The binder covered a largely nonpolar patch, edged by lysine and arginine, on an aldo/keto reductase from Campylobacterales (the sequence may be just one domain of the protein). Every structure here was computed, and every gain, loss or tie is likewise an estimate, not a measurement.

Target sequence: MWCVESVSKLYKEGRIKAIGVSNFYADKLVDFCLNNTIKPAINQVECHPLYARFESQKIAKEYSVILQSWASFGKGSSDVLNNPILVQIAKTHHKSVTQVILRWLIQRGVVVIPKTTHKQRMIENIAVFDFALNEAEMSKIAQLDRGKSLFIDLNDPKSVQSMRNEFQDEDFL

Starting binder: SFLSPQDAIAMAMMLDIDDDDTEDDIREKIEDLFREYAEEFVPEDERPEFFAELEEIEDELRLFLFFQR

Modelled complex:
């Protein structure tokens, strides 16, 4: 996992500006970086156990870009929250499924911002740094990947246009 | 240590940074976050070492979060 220090160094040297983009797939990220003097530090993408974004992450790392996950919990999808593999791993660690998902993303070097109102406890959100997933657990979660969005059909032109207009706002869970 | 540098960075990246936060506001948010973590997960006698280790990365975190806002 390359880290925030590497991006911060490039910013201080004037080689990038710390900007974010949203929903750039690998080819668009490469195109943007090759055609612009301003390079993003963050790309916010749908990223969760059923759409893990491993190839997007590999390409982003080549350009010193960190993925930030939106819909980390699949917007409450039962396919995510009730997934038997995630439930078993959560039981083993005495954690919730959401905490397991956050820890998995963190161990991959994906930025997570568990969207909260002022009403949620900070303790629950940071109770993902007192345990770690081993390689087998990380791999089992990785195998849940379906390779496609739970929410966006990229073969539908209306979905693509909506993505341009609407994914400036983060969705939660 | 109780929190690797990579995990400390990941935790700080969870912070909700407002567009009008100053560098001092962000420093306070980082310090409050690590204090909350230490109160729950770091034995009292180990907290001085815990905070000493985090000081090494705090300036870079504060600067990065400031320019991301």

The binder was a 69-residue, three-helix miniprotein. Its first helix lay over target R103, I106, V111, V112, P114 and F129, its second over target M122, I123, I126 and F129, and its third reached toward the target's N-terminal region. Each variant was built on and compared with the template, meaning the best design up to that point. All edits refer to binder residues.

## Variant 1

Against the starting design, the Q6R/E36L/D59E/F66Y variant won on predicted affinity and became the template. In helix 2, E36 had touched only target M122, whereas L36 nestled among target K119, M122, I123 and I126. Replacing a carboxylate with a nonpolar side chain plausibly suited this greasy surface. Positions 6, 59 and 66 had no lasting contact before or after. The pose also moved, bringing binder D16 to target I113 and binder F41 to target I126, so L36 was a likely but unisolated contributor.

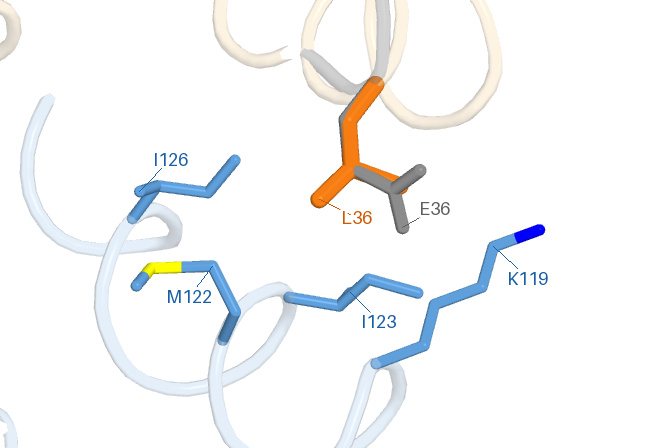
E36L beside target K119, M122, I123 and I126, with the old binder laid onto the new pose, the old side chain gray, the new one orange and target residues blue. In every panel, a dashed line is a polar contact in that particular model; some don't hold up in repeat predictions, and the text doesn't count them.

## Variant 2

Once R6L/L15W was introduced, the design became a much weaker binder in the prediction, and the template was kept. No reliable placement emerged. R6 in helix 1 had lacked a stable partner, and L15 in the following loop had only grazed target I113. A bulky indole may have been hard to fit there, but such light contacts explained little.

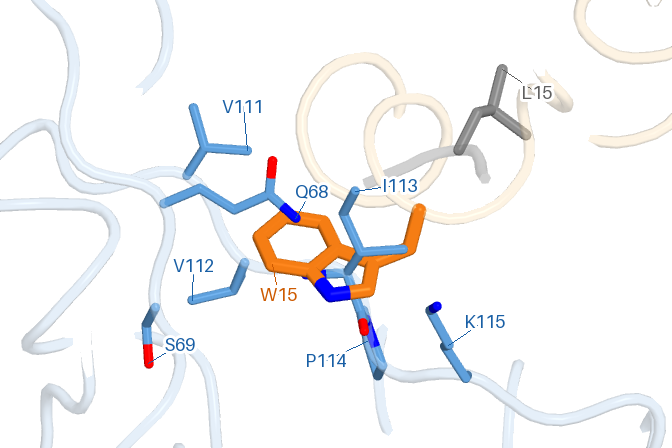
L15W laid onto the template's pose, near target V111, V112, I113, P114 and K115.

## Variant 3

Flag on R6A/A10G/L15M/E60Q: possible large loss of computed affinity. The edits were dropped, and the model could not settle on a pose. Of these positions, only A10 in helix 1 had made a firm contact, with target F129. Glycine removes that methyl group and tends to destabilize helices, either of which could have mattered.

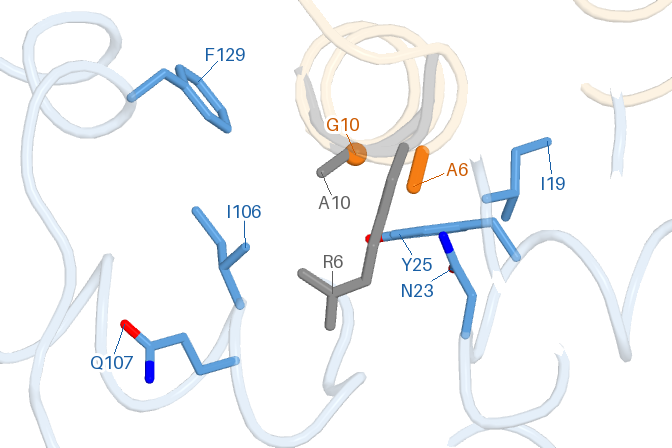
A10G and R6A laid onto the template's pose, with target I106, Q107 and F129 among the residues drawn.

## Variant 4

Against the template, R6Y/Y37L/L63A/F67Y lost heavily on predicted affinity and was set aside. Its docking was too uncertain to read. Binder Y37 had rested on target I126 and F129 from helix 2, and leucine may have been too short to replace that ring. In helix 3, L63A shortened a side chain that had met target W2, while F67 had merely brushed target K39.

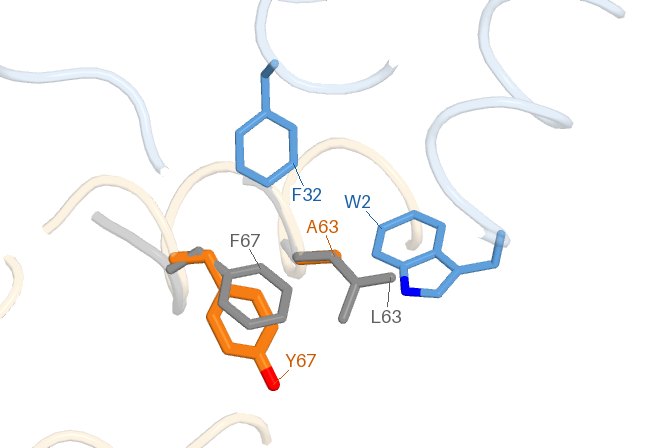
F67Y and L63A laid onto the template's pose, near target W2 and F32.

## Variant 5

With M11E/M14I, modelled binding became far weaker, so the template stood. No trustworthy pose remained. Both helix 1 methionines had occupied the nonpolar center, M11 against target I126 and F129, and M14 against target V112, P114 and F129. Glutamate would put a charge on that surface, and branched isoleucine lacks methionine's flexible reach. Either could account for the loss.

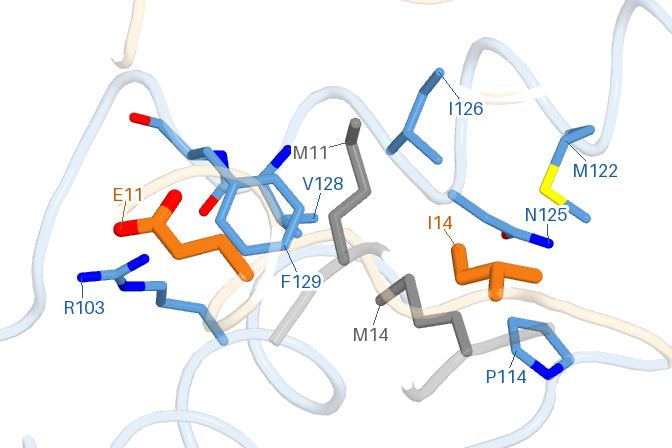
M14I and M11E laid onto the template's pose, near target P114, M122, I126 and F129.

## Variant 6

Flag on A10V/D16A/L33M/E40N: possible steep drop in predicted affinity. The variant had no dependable pose and was discarded. In the template, binder A10 had met target F129, D16 had met target I113, L33 had met target M122 and I126, and E40 had met target I123. Valine may have crowded alanine's place, but all four edits altered the interface and none could be singled out.

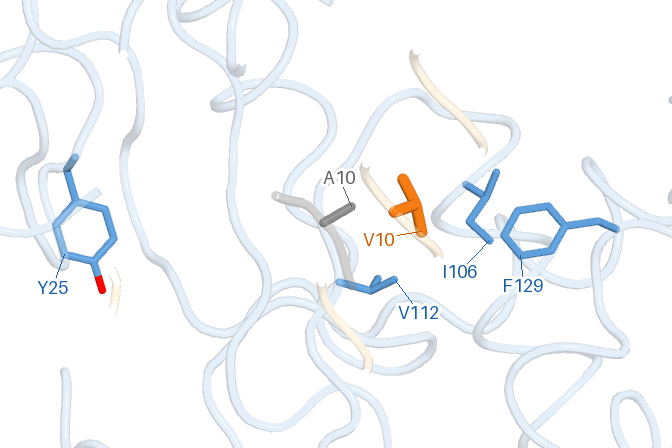
A10V among target Y25, I106, V112 and F129.

## Variant 7

The L15V/F64I variant beat the template on computed affinity and replaced it. The edited residues did not themselves explain this: V15 skimmed target I113 as leucine had, and I64 gave up the contact that F64 in helix 3 had made with target P40.

The binder did shift, however. Its R6 gained a hydrogen bond to the backbone of target Q107, its D16 reached target K115, and its E60 met target V4. Meanwhile, binder A10 left target F129, M11 left target I126, and Q68 lost a hydrogen bond to the backbone of target P40. The smaller side chains may have allowed a better overall seating.

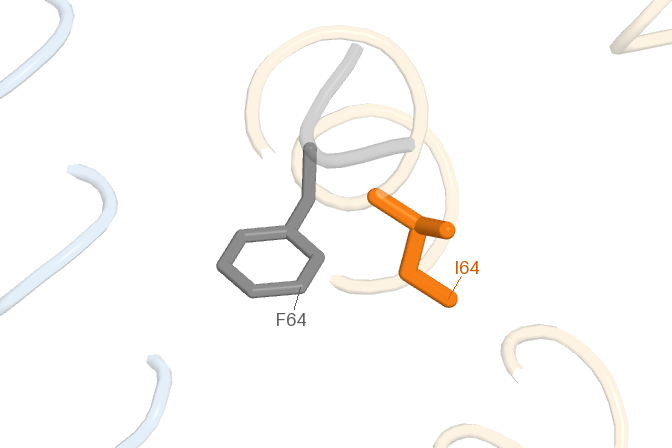
F64I with the old binder laid onto the new pose, and no target residue close enough to draw.

## Variant 8

After L3M/A10L/M11Y/Y37L, the design was expected to bind far more weakly, and it was not kept. The model found no convincing arrangement. Binder L3, M11 and Y37 had all leaned on target F129, while A10 now faced target I106. Enlarging positions 10 and 11 while shrinking 37 probably upset the close fit around the target's phenylalanine.

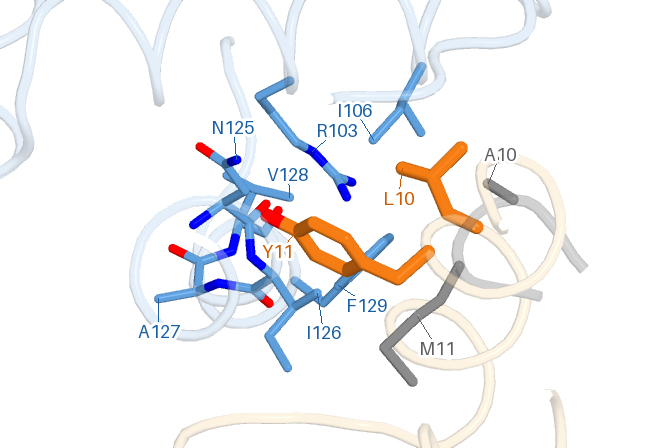
M11Y and A10L laid onto the template's pose, near target R103, I106, I126 and F129.

## Variant 9

Flag on L33V/Y37L/E59V/L63I: possible major loss of modelled affinity. The template stayed, and the variant's placement was unresolved. Valine shortened the side chain facing target M122 and I126, and isoleucine reshaped the one lying along target V7, S8 and Y11. Binder E59 had been free of lasting contact. Y37L had now appeared in three large losses, suggesting that the ring mattered, though it was never changed alone.

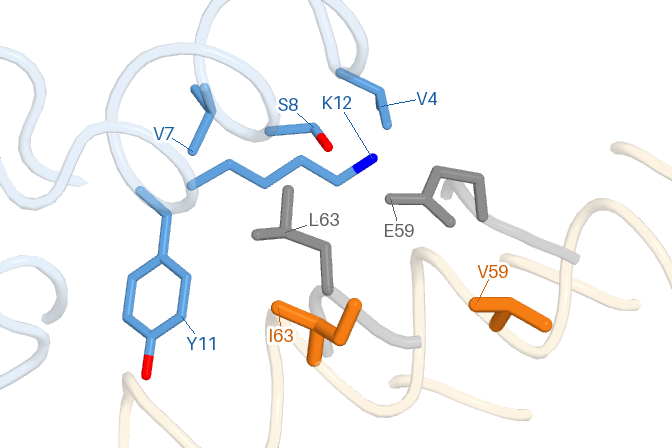
L63I and E59V laid onto the template's pose, near target V4, V7, S8, Y11 and K12.

## Variant 10

Against the template, L3M/D19P roughly tied on predicted affinity and was not adopted. In the N-terminal loop, M3 touched target F129 just as leucine had, consistent with one nonpolar chain standing in for another. Loop position 19 stayed clear of the target with either residue. A pose shift took binder L63 off target V7 and S8 at no evident net cost.

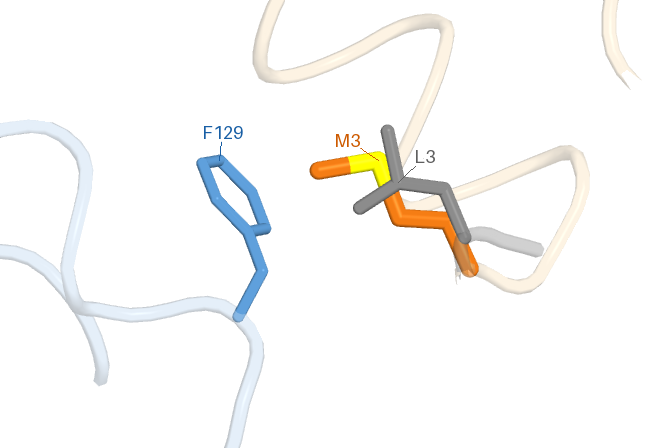
L3M beside target F129.

## Variant 11

Once L3M/L33I/E40N/R62E was introduced, the design became a tighter binder by prediction and took over as the template. The edited positions kept their partners: M3 with target F129, I33 with target M122 and I126, and N40 with target I123. Position 62 remained unengaged, and helix 3 lost contacts with target V4, S8 and Y11 as the pose adjusted.

The contacts offered no clear cause. Isoleucine may have fitted more snugly, or neutral asparagine may have sat better beside a nonpolar residue. E40N had also been in variant 6, so it did not ensure a gain.

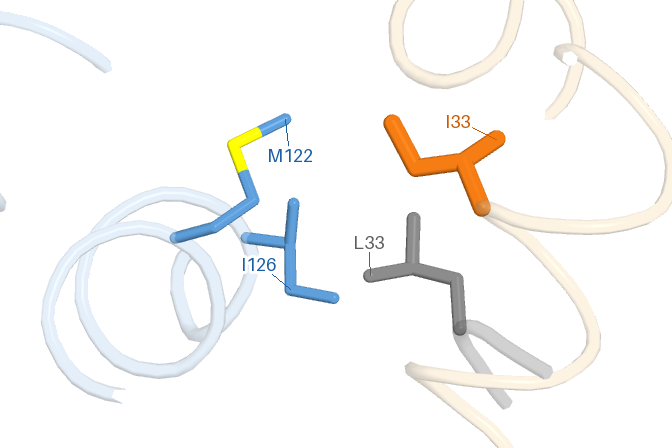
L33I against target M122 and I126.

## Variant 12

Flag on R6T/D7E/E60S/L63M: possible loss of computed affinity. The template was retained. T6 lacked the hydrogen bond that the longer arginine had made to the backbone of target Q107, a plausible cost. E7 preserved the salt bridge to target R103 and the contact with target F129, and position 60 had no stable partner either way. In the shifted pose, binder position 63 traded target L29 for Y11, and binder M11 regained target I126.

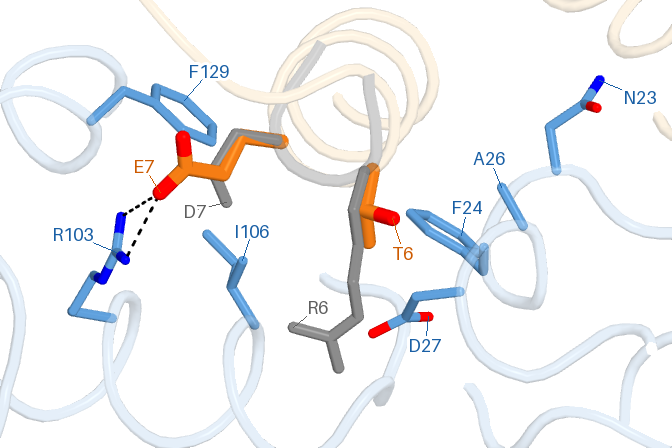
R6T and D7E, with target R103, I106 and F129 among the residues drawn.

## Variant 13

The M3N/M13H/D16Y/L63D variant fell far behind the template on predicted affinity and was dropped. It could not be docked with confidence. Polar or charged groups replaced the nonpolar binder residues that had covered target F129 (M3), V111 (M13) and L29 (L63), probably a poor match. D16Y also removed a negative charge from beside target K115.

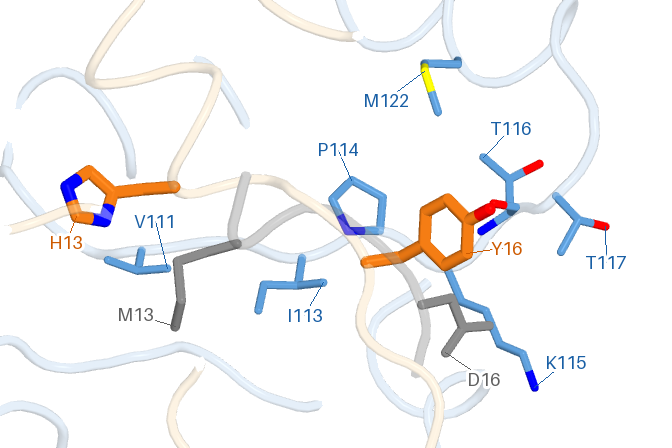
M13H and D16Y near target V111, I113, P114 and K115.

## Variant 14

With M14I/D16P/N40R/E60I, predicted binding became much weaker, leaving the template in place. I14 kept target I126 and F129 and added N125, but lost V112 and P114. P16 left target I113 and K115 for M122. Together these changes released the binder from the target's 112–115 stretch, a likely source of the loss. R40 still met target I123 and position 60 stayed unengaged, while binder F41 slid off target I123 and I126.

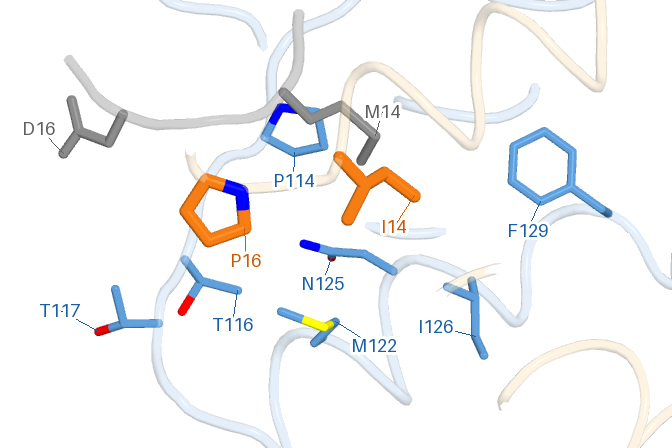
M14I and D16P near target P114, M122, N125, I126 and F129.

## Variant 15

Flag on M13F/D16M/N40R/E59Q: possible large fall in modelled affinity. These edits were not carried forward. F13 still met target V111, R40 still met target I123, and position 59 remained marginal. M16 kept target K115 but lost I113, and had no charge to complement the lysine. Binder F41 again left target I126, and new contacts of binder A10 with target F129 and M11 with target I126 apparently did not compensate. This variant and the previous one both replaced D16 and carried N40R, so those effects could not be separated.

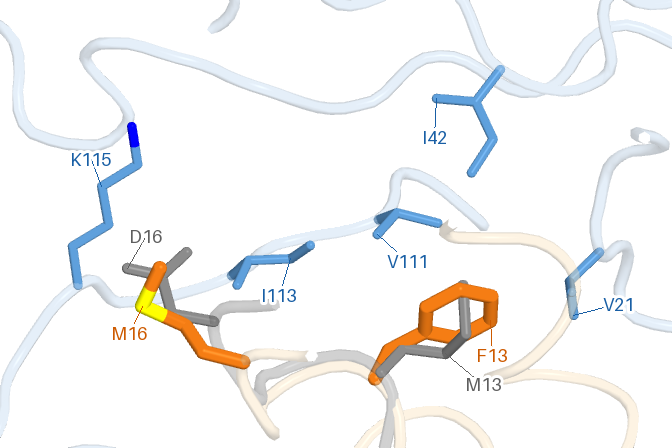
M13F and D16M near target V111, I113 and K115.

## What the target favored

The best design was variant 11, which accumulated L3M/Q6R/L15V/L33I/E36L/E40N/D59E/R62E/F64I/F66Y. It was predicted to bind far better than the start, with a confidently modelled interface.

Final binder: SFMSPRDAIAMAMMVDIDDDDTEDDIREKIEDIFRLYAENFVPEDERPEFFAELEEIEEELELILYFQR

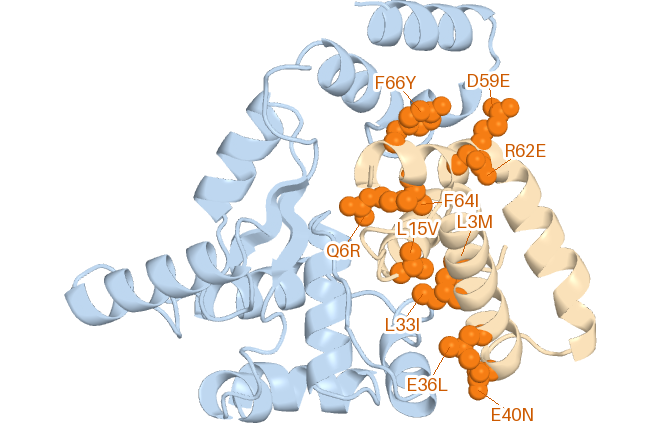
The final complex, with the target pale blue, the binder pale orange and side chains that differ from the start shown as orange spheres.

The predictions favored close nonpolar coverage of target F129 and the M122/I123/I126 face. On the binder, this meant leucine or methionine at 3, small alanine at 10, flexible methionines at 11, 13 and 14, isoleucine at 33, leucine at 36, and aromatic rings at 37 and 41. At the rim, they favored R6 reaching the backbone of target Q107, an acid at 7 paired with target R103, and D16 beside target I113 and K115, with compact valine at 15 and neutral asparagine at 40. Helix 3 ended with L63 and F67 near target L29, but its contacts changed often and seemed less decisive.

The changes to avoid, by these predictions, were polar groups on the nonpolar patch, resizing A10, replacing R6 or D16, and M14I, Y37L or N40R. Each was tested only alongside other edits, so these preferences remained inferences from combinations.